Engineer: The target is uncharacterized protein MJ0123 from Methanocaldococcus jannaschii: MKINENKKDIKDIVNEILISLNINESINIEIKPMKQKIASFSFKTKTLRLNKYVVENFDEELLHYIILHELIHFKIKSINHGIKFENELRNYFSKNECDEIELKIIQKLI

The starting antibody Fv, with heavy (HC) and light (LC) chains each numbered sequentially, is: VH: EVQLVQSGAEVKKPGESLKISCKGSGYTFTKSRIGWVRQMPGKGLEWMGIINPSSSVTRYSPSFQGQVTISADKSISTAYLQWSSLKASDTAMYYCARNQNRVEFGIYFDYWGQGTLVTVSS VL: QSVLTQPPSVSGAPGQRVTISCTGSSSNIGAGLFVHWYQQLPGTAPKLLIYGNNQRPSGVPDRFSGSKSGTSASLAITGLQSEDEADYYCQSVDVISDDYVFGGGTKLTVL

Here is the predicted structure of the unmutated complex.
Amino acid sequence: MKINENKKDIKDIVNEILISLNINESINIEIKPMKQKIASFSFKTKTLRLNKYVVENFDEELLHYIILHELIHFKIKSINHGIKFENELRNYFSKNECDEIELKIIQKLI
Amino acid sequence: EVQLVQSGAEVKKPGESLKISCKGSGYTFTKSRIGWVRQMPGKGLEWMGIINPSSSVTRYSPSFQGQVTISADKSISTAYLQWSSLKASDTAMYYCARNQNRVEFGIYFDYWGQGTLVTVSS
Amino acid sequence: QSVLTQPPSVSGAPGQRVTISCTGSSSNIGAGLFVHWYQQLPGTAPKLLIYGNNQRPSGVPDRFSGSKSGTSASLAITGLQSEDEADYYCQSVDVISDDYVFGGGTKLTVL
């Protein structure tokens, strides 16, 4: 078992985001190899799935963004990236910050 | 104890360059962002921009994009604000302020430097 | 003119309650964005007073409280004391300009 002494526990990151989004429901967290996605959220099972490579290799800011992005969908009960999603996201990141984070994510996946 | 210590006051002429500093201590420098805020004499606070020292990713307010350069040297826990050519209208107090790399309740500044007064006059 | 509008000044006597408003629009406070508050004592740097609408950092007395409704936020100070004499700033995000914005500031005078 590897001890990641330099990274915040994923459980702690998720809990902080749930509190900030005012989500009182519990969710399941799965970290697993994923071929096609960096993360996903299942509404049916209330499960946040995170790509194992992403958890192990991305810095805390990128992980935070990815988890927040998925949990906003849970909060608003929608997969759409409309005004409601955008407003939630803008509490945490400016548009410019989102653009640069997303570019950094793309660069790390190449 | 968290501290942000800024470089001393500056008296400059229009057209000169300037680089002021903000040294953080009492916390892990690379686990927080450093923002810069301008306060013109008798005026309110204006957000200028923010840097994440771990990645060097920098964001500017649209009002300051292209007007200043924000940078950091994580090896000495120091952030910088820099002008290539000062104007008289740059006369102001400049604060650095810390934002933790946490999502709790967005971007806000929990600790502030003491300020650096920049005076630009002939 | 600030995106977030604050009264230029408010005043109160010791022991009284005062409120400071922060009025935005549908592109910031009205869109559900967080409001933060800072206190700037004369001749000093700003200090965080309230974050996330109504959260108090450690060391801030509970006589300071924040609230948000509609397009506006409010900072309330009860049991007013002479050391509360300062400038107070609200801060939020504006989604149209994609910018972090401060209010114009409110000078609190203790009579």
């Amino acid at each position: 078992m590897k001890i990641n002494e330099n990274k915040k526990d994923i459980k702690d990151i998720v809990n902080e985001i749930l509190i900030s989004l005012n989500i009182n429901e519990s969710i399941n967290i799965e970290i697993k190899p994923m071929k096609q996605k960096i993360a996903s959220f299942s509404f049916k099972t209330k499960t946040l799935r995170l790509n194992k490579y992403v958890v192990e290799n991305f810095d805390e800011e990128l992980l935070h963004y990815i988890i927040l992005h998925e949990l906003i969908h849970f909060k608003i009960k929608s997969i759409n990236h409309g005004i409601k999603f955008e407003n939630e996201l803008r509490n945490y990141f400016s548009k410019n910050e989102c653009d640069e984070i997303e570019l950094k994510i793309i660069q790390k996946l190449i | 104890e968290v501290q942000l210590v800024q470089s001393g006051a500056e008296v400059k002429k229009p057209g000169e360059s300037l680089k002021i500093s903000c040294k953080g201590s009492g916390y892990t420098f690379t686990k927080s962002r450093i923002g810069w805020v301008r306060q013109m004499p008798g005026k309110g606070l204006e957000w200028m921009g923010i840097i994440n020292p771990s990645s060097s990713v920098t964001r500017y307010s649209p009002s300051f994009q292209g007007q200043v350069t924000i940078s950091a040297d994580k090896s000495i826990s120091t952030a910088y604000l820099q002008w290539s050519s000062l104007k008289a209208s740059d006369t102001a107090m400049y604060y650095c302020a810390r934002n933790q790399n946490r999502v709790e309740f967005g971007i806000y500044f929990d600790y502030w430097g003491q300020g650096t007064l920049v005076t630009v006059s002939s | 003119q600030s995106v977030l509008t604050q009264p230029p000044s408010v005043s109160g006597a010791p022991g009284q309650r005062v409120t400071i408003s922060c009025t935005g629009s549908s592109s910031n406070i009205g869109a559900g964005l967080f409001v933060h508050w800072y206190q700037q004592l004369p001749g000093t740097a700003p200090k965080l007073l309230i974050y996330g609408n109504n959260q108090r950092p450690s060391g801030v007395p509970d006589r300071f409280s924040g609230s948000k409704s509609g397009t506006s936020a409010s900072l309330a100070i009860t049991g007013l004391q002479s050391e509360d004499e300062a400038d107070y700033y609200c801060q939020s995000v504006d989604v149209i300009s994609d910018d972090y914005v401060f209010g114009g500031g409110t000078k609190l005078t203790v009579l």

Analyst: All structures and binding outcomes here are computer predictions, not measurements.

Engineer: What does LC D98W do in CDR-L3?

Analyst: It is predicted to impair binding. A small acid becomes a bulky aromatic, but neither this candidate nor the starting design has a reliable placement on the target, so contacts cannot explain the loss.

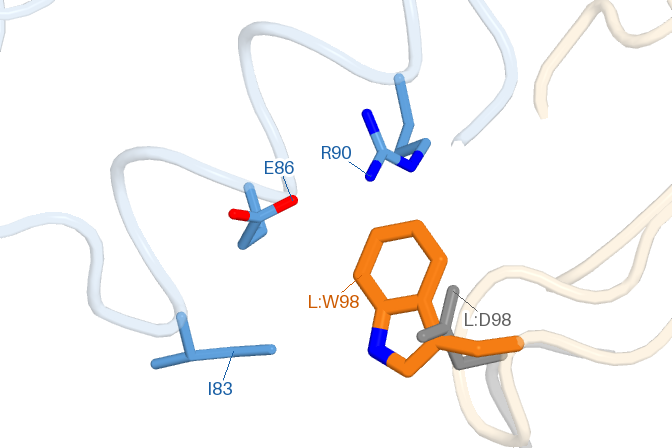
LC D98W near target Ile83, Glu86 and Arg90, with the old binder laid onto the new pose; the old side chain is gray, the new one orange and target residues blue. In every panel, a dashed line is a polar contact in that particular model; the text goes by what most predictions agree on, which may be fewer bonds.

Engineer: And a tryptophan in CDR-H3, HC G106W?

Analyst: That scores below the starting design. Replacing glycine adds bulk and restricts the backbone, which might hinder the loop, though the pose is too uncertain to tell.

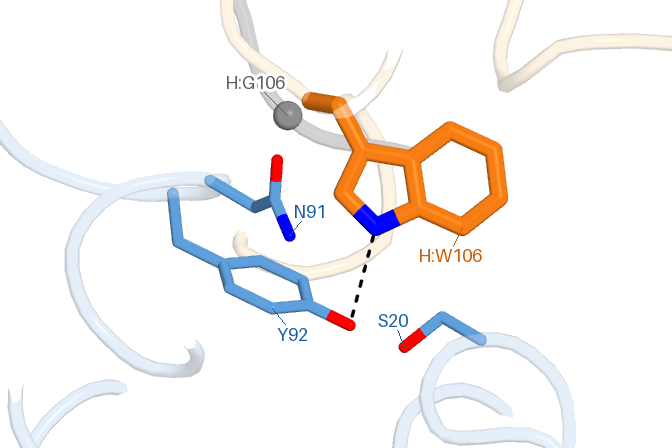
HC G106W with target Ser20, Asn91 and Tyr92.

Engineer: How about LC V95E?

Analyst: The predicted effect is negative. This puts a charge in place of a small hydrophobic side chain in CDR-L3, again without a dependable pose to show why it matters.

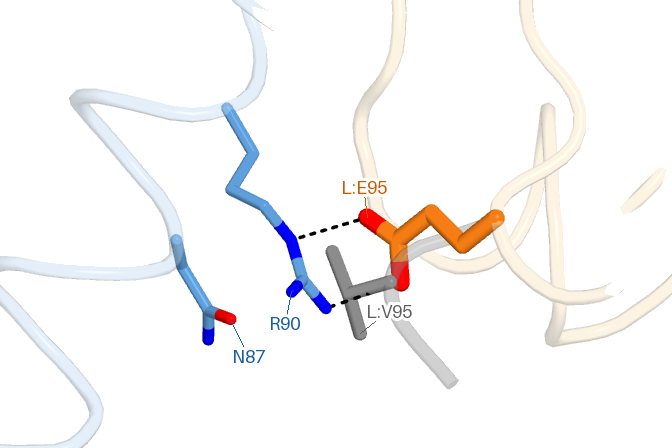
LC V95E with target Asn87 and Arg90.

Engineer: What happens with LC D98E?

Analyst: Predicted binding is about the same. Glutamate keeps the charge that tryptophan removes, so this position may prefer an acid or simply less bulk. The placement stays unresolved, and the starting design remains the running best.

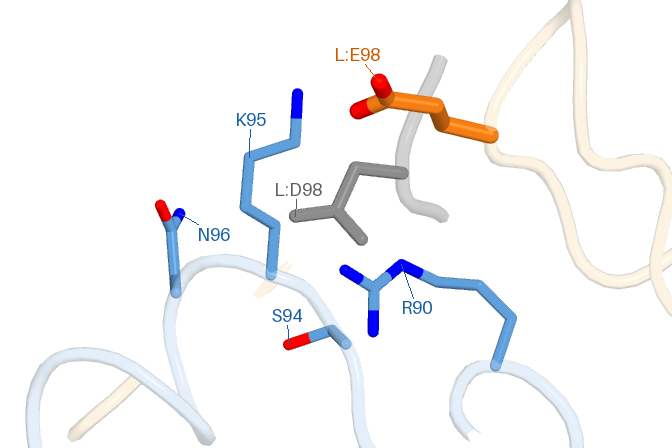
LC D98E with target Arg90, Ser94, Lys95 and Asn96.

Engineer: What about LC L33Q, in CDR-L1?

Analyst: This candidate is predicted to bind more tightly and becomes the running best. A credible pose now emerges, with LC Gln33 hydrogen bonding to the backbone of target Asn87 and resting against target Asn91. Leucine's side chain cannot form such a bond, so the amide plausibly suits this polar stretch of helix better.

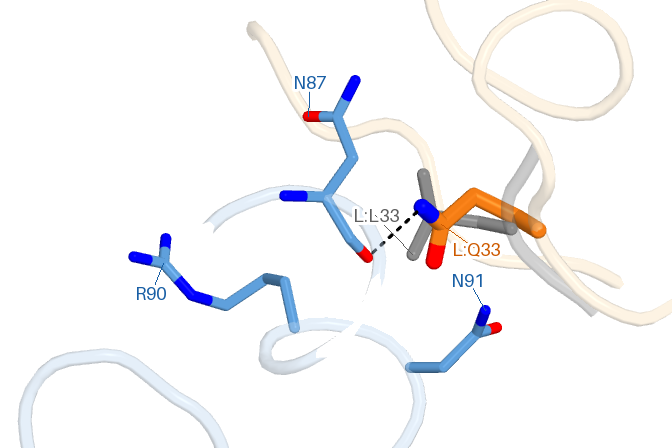
LC L33Q with target Asn87, Arg90 and Asn91.

Engineer: And HC V57K together with LC Q33Y?

Analyst: The pair scores far below the running best and is dropped. Beforehand, HC Val57 in CDR-H2 lies against target Glu100, while LC Gln33 engages target Asn87 and Asn91. Afterwards, no trustworthy pose remains. Exchanging the amide for a large ring may be responsible, but the lysine could be too.

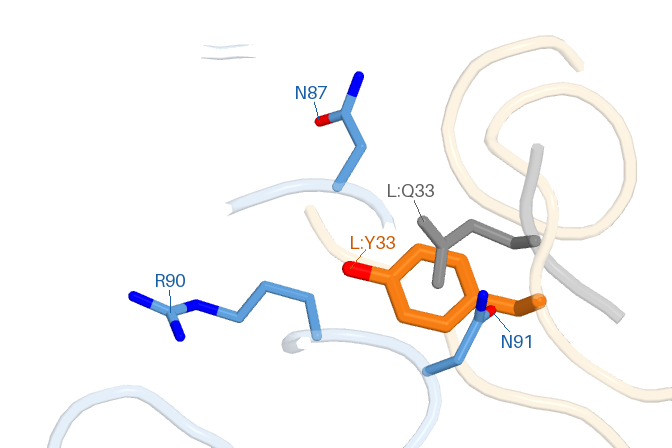
LC Q33Y with target Asn87, Arg90 and Asn91.

Engineer: What does HC I107R do in CDR-H3?

Analyst: It is predicted to improve binding greatly, and joins LC Gln33 in the running best. HC Ile107 has a backbone-to-backbone hydrogen bond with target Asn91 and contacts target Tyr92. Arginine keeps these, adds a hydrogen bond to the backbone of target Arg90, and lies along target Asn91 through Ser94. Its length and hydrogen-bonding tip probably suit this spot, where a helix gives way to a loop. Elsewhere, HC Arg33 gains a salt bridge to target Glu61, and HC Asn52 a hydrogen bond to target Glu100.

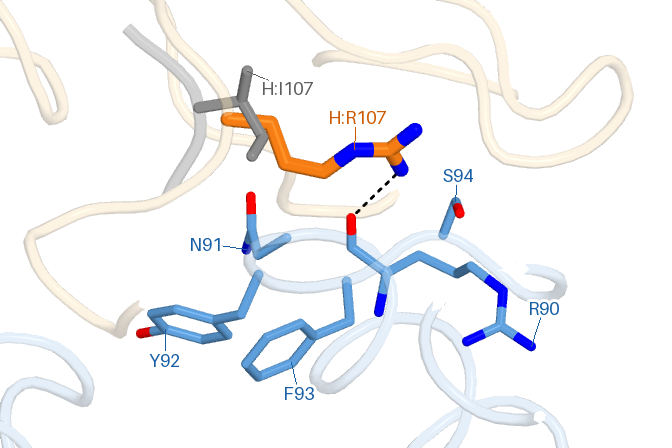
HC I107R with target Arg90, Asn91, Tyr92, Phe93 and Ser94.

Engineer: And HC F105Y, in the same loop?

Analyst: It scores level with the running best and is not kept. HC Phe105 sits against target Ile19 and Ser20, with its backbone hydrogen bonded to that serine. Tyrosine retains only the serine contacts, and its hydroxyl finds no evident partner. Meanwhile, HC Arg102 trades a salt bridge with target Glu60 for one with target Glu16.

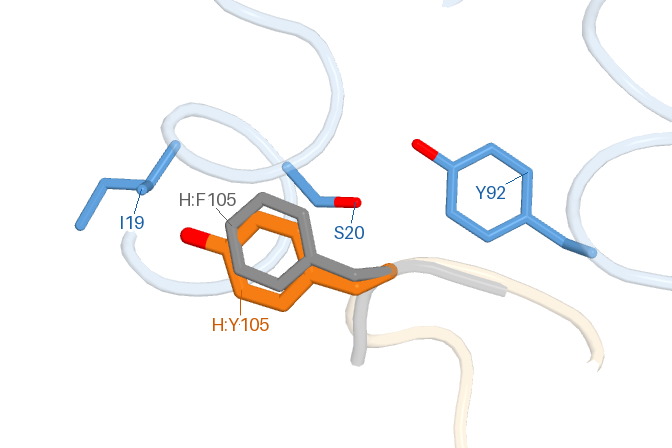
HC F105Y with target Ile19, Ser20 and Tyr92.

Engineer: How does HC N101R fare?

Analyst: The predicted effect is neutral, so asparagine stays at this CDR-H3 position. Arginine turns simple contact with target Glu61 into a salt bridge, but also brings positive charge near target Lys104. That repulsion, along with HC Arg102 losing its contacts to target Glu60 and His64, may cancel the benefit.

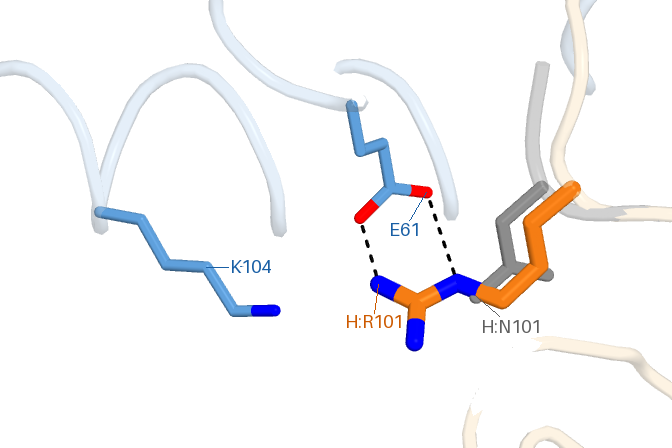
HC N101R with target Glu61 and Lys104.

Engineer: What about LC Q33K?

Analyst: The candidate is predicted to bind slightly more weakly. In the running best, LC Gln33 hydrogen bonds to the backbones of target Asn87 and Asn91. Lysine still bonds to the former but only leans on the latter, and HC Arg107 also loses its backbone bond to target Asn91. Glutamine seems the better match for this network and is retained.

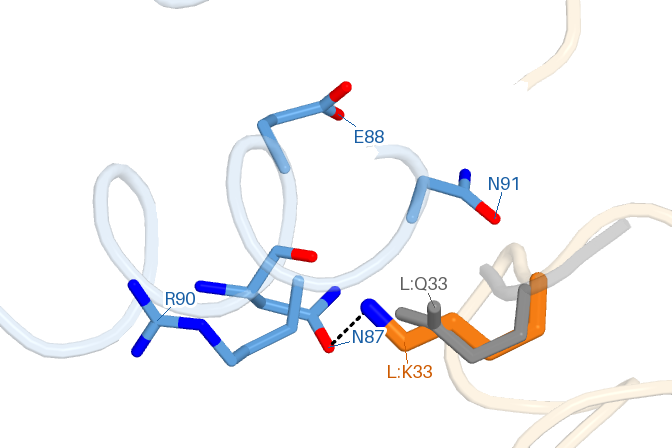
LC Q33K with target Asn87, Glu88, Arg90 and Asn91.

Engineer: And HC V57T?

Analyst: Predicted binding hardly changes, and the running best stands. Valine rests on target Glu100, whereas the similarly sized threonine only grazes target Asn96 and Glu100. Its hydroxyl makes no steady hydrogen bond to the target, which may be why the added polarity brings nothing.

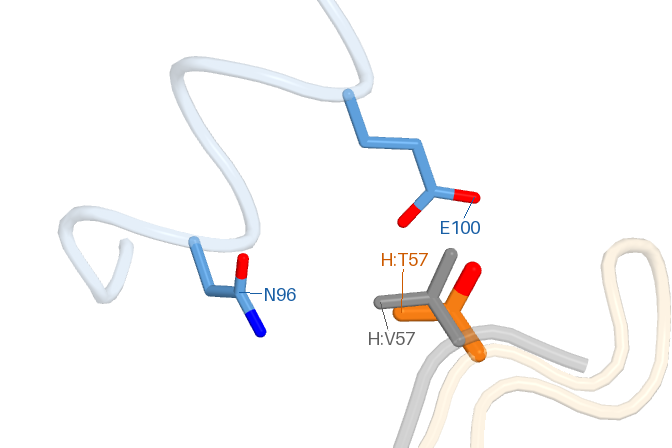
HC V57T with target Asn96 and Glu100.

Engineer: What comes of HC V103T with HC G106A, both in CDR-H3?

Analyst: Together they score about the same as the running best, and neither is carried forward. HC Val103 nestles among target Ile17, His64, Leu68, Tyr92 and Phe93, a largely hydrophobic patch, while the more polar threonine merely brushes target Glu16 and His64. HC Ala106 settles against target Tyr92, which glycine scarcely reaches. A loss and a gain may offset each other, but the pair cannot establish that.

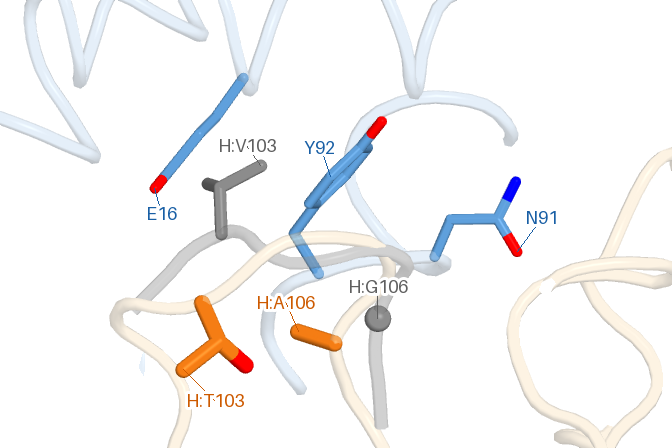
HC V103T and HC G106A with target Glu16, Asn91 and Tyr92, the old binder laid onto the new pose.

Engineer: What does LC N53D do in CDR-L2?

Analyst: It has essentially no predicted effect and is left out. Neither the amide nor the acid holds a lasting contact with the target, so the new charge probably has little to act on.

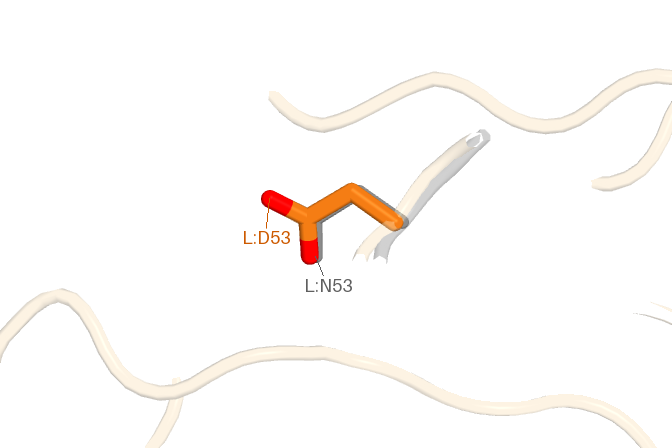
LC N53D, with no target residue close enough to draw.

Engineer: How about HC V57Y plus HC F105I?

Analyst: These substitutions are predicted to impair binding. HC Tyr57 contacts target Glu100 as valine does, but HC Ile105 gives up phenylalanine's hold on target Ile19 and Ser20. The links from HC Arg33 to target Glu61 and HC Asn52 to target Glu100 also disappear. A branched side chain may lack the ring's reach, or the tyrosine may disturb CDR-H2; the causes cannot be separated.

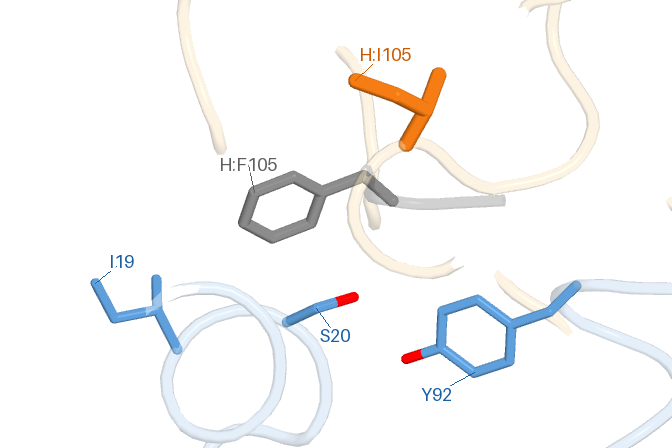
HC F105I with target Ile19, Ser20 and Tyr92.

Engineer: And LC G32S, in CDR-L1?

Analyst: It scores on a par with the running best, so glycine stays. Either residue hydrogen bonds to target Asn91 through its own backbone, which likely explains why a small side chain makes little difference.

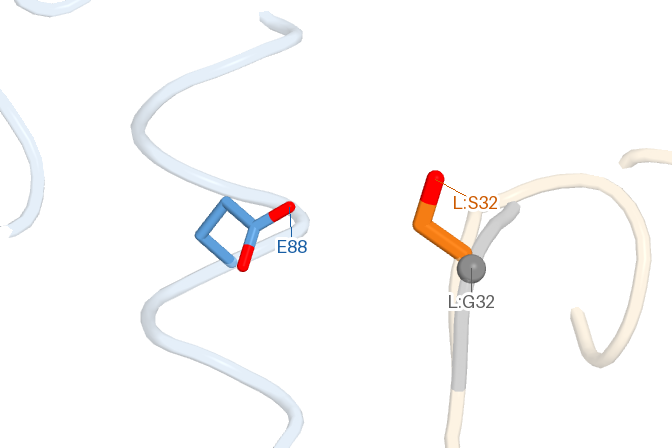
LC G32S with target Glu88.

Engineer: What about HC V57S plus HC V103P?

Analyst: The predicted effect is slightly positive, and both enter the running best. HC Ser57 exchanges valine's contact with target Glu100 for a hydrogen bond to target Asn96. HC Pro103 stays against target Tyr92 and Phe93 but loses target Ile17, His64 and Leu68, and HC Phe105 loses its backbone bond to target Ser20. The new hydrogen bond or a loop stiffened by proline might outweigh those losses, though neither substitution is assessed alone.

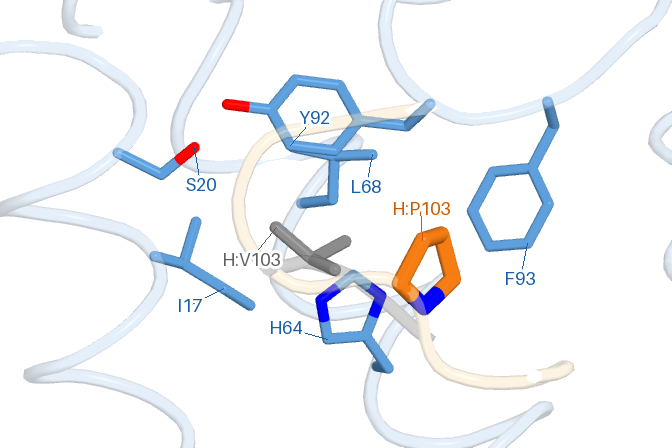
HC V103P with target Ile17, Ser20, His64, Leu68, Tyr92 and Phe93.

Engineer: What happens with HC R107F?

Analyst: This candidate is predicted to bind far more weakly. Phenylalanine still covers target Asn91, Tyr92 and Phe93 and reaches target Glu97, but the hydrogen bonds to the backbones of target Arg90 and Asn91 vanish. So does the salt bridge from HC Arg33 to target Glu61. Taken with isoleucine, this suggests that hydrophobic contact cannot replace arginine's polar tip.

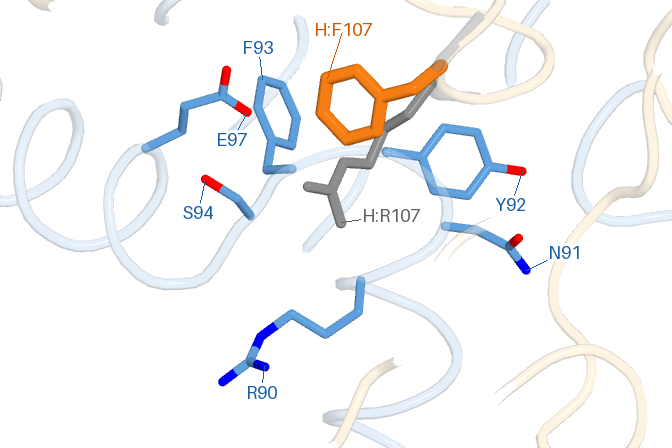
HC R107F with target Arg90 through Ser94 and Glu97.

Engineer: And HC F105Y with HC R107N?

Analyst: The predicted effect is strongly negative. The binder can no longer be placed reliably, whereas the running best has HC Phe105 on target Ile19 and Ser20 and HC Arg107 along target Arg90 through Ser94. Since HC F105Y alone is neutral in an earlier design, losing arginine is the likelier cause. Asparagine is polar but perhaps too short to span that segment.

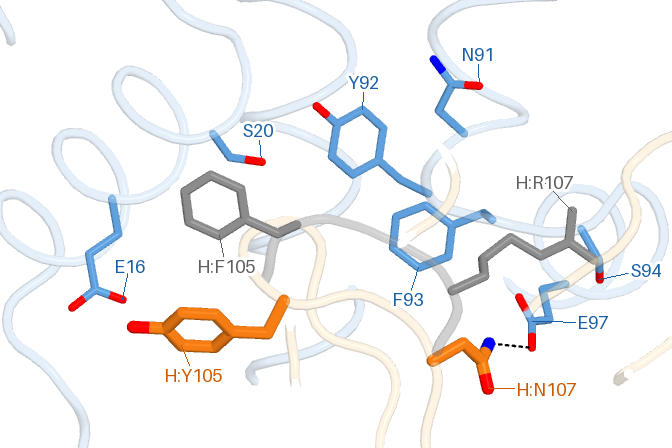
HC R107N and HC F105Y with target Glu16, Ser20, Asn91 through Ser94 and Glu97.

Engineer: Which design is best overall?

Analyst: The one carrying LC L33Q, HC I107R, HC V57S and HC V103P. It is predicted to bind far more tightly than the start, with a confidently modelled interface. Its sequence is: VH: EVQLVQSGAEVKKPGESLKISCKGSGYTFTKSRIGWVRQMPGKGLEWMGIINPSSSSTRYSPSFQGQVTISADKSISTAYLQWSSLKASDTAMYYCARNQNRPEFGRYFDYWGQGTLVTVSS VL: QSVLTQPPSVSGAPGQRVTISCTGSSSNIGAGQFVHWYQQLPGTAPKLLIYGNNQRPSGVPDRFSGSKSGTSASLAITGLQSEDEADYYCQSVDVISDDYVFGGGTKLTVL

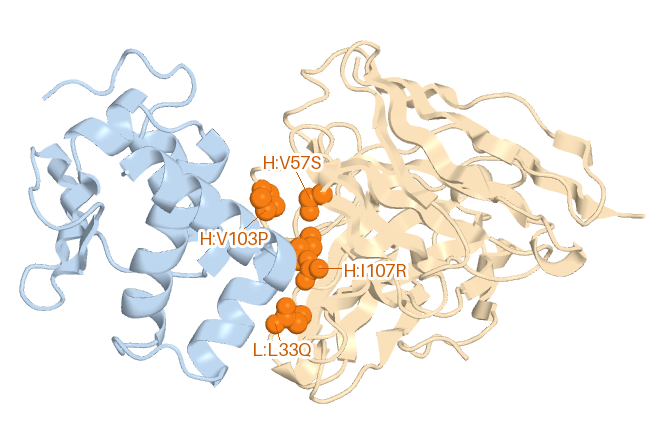
The whole final complex, with the target pale blue, the binder pale orange and side chains that differ from the start as orange spheres.

Engineer: What does this target want from a binder?

Analyst: Above all, the predictions favor hydrogen bonds to the target backbone from Asn87 to Asn91, combined with close contact along target Asn91 through Ser94. Of the residues tried, arginine serves best at HC 107 and glutamine at LC 33, both offering reach and a hydrogen bond donor. LC Gly32 and Phe34 also engage target Asn91, and LC Asp98 bonds to the backbone of target Lys95.

Around that core, the modelled interface matches hydrophobic surfaces, with HC Pro103 on target Tyr92 and Phe93, and HC Phe105 by target Ile19 and Ser20, where tyrosine is tolerated. Charged target residues get complementary partners: HC Arg33 for Glu61 and Glu97, HC Arg102 for Glu16 and Glu60, and HC Glu104 for Lys8. Small polar residues in CDR-H2 bond to target Asn96 and Glu100.

The predictions disfavor hydrophobic residues at HC 107, and probably short ones too, as well as leucine or, mildly, lysine at LC 33. Tryptophan at HC 106 or LC 98 and glutamate at LC 95 also fare poorly, though only judged from uncertain poses. Added charge brings no predicted gain where it lacks a partner or sits beside a like charge.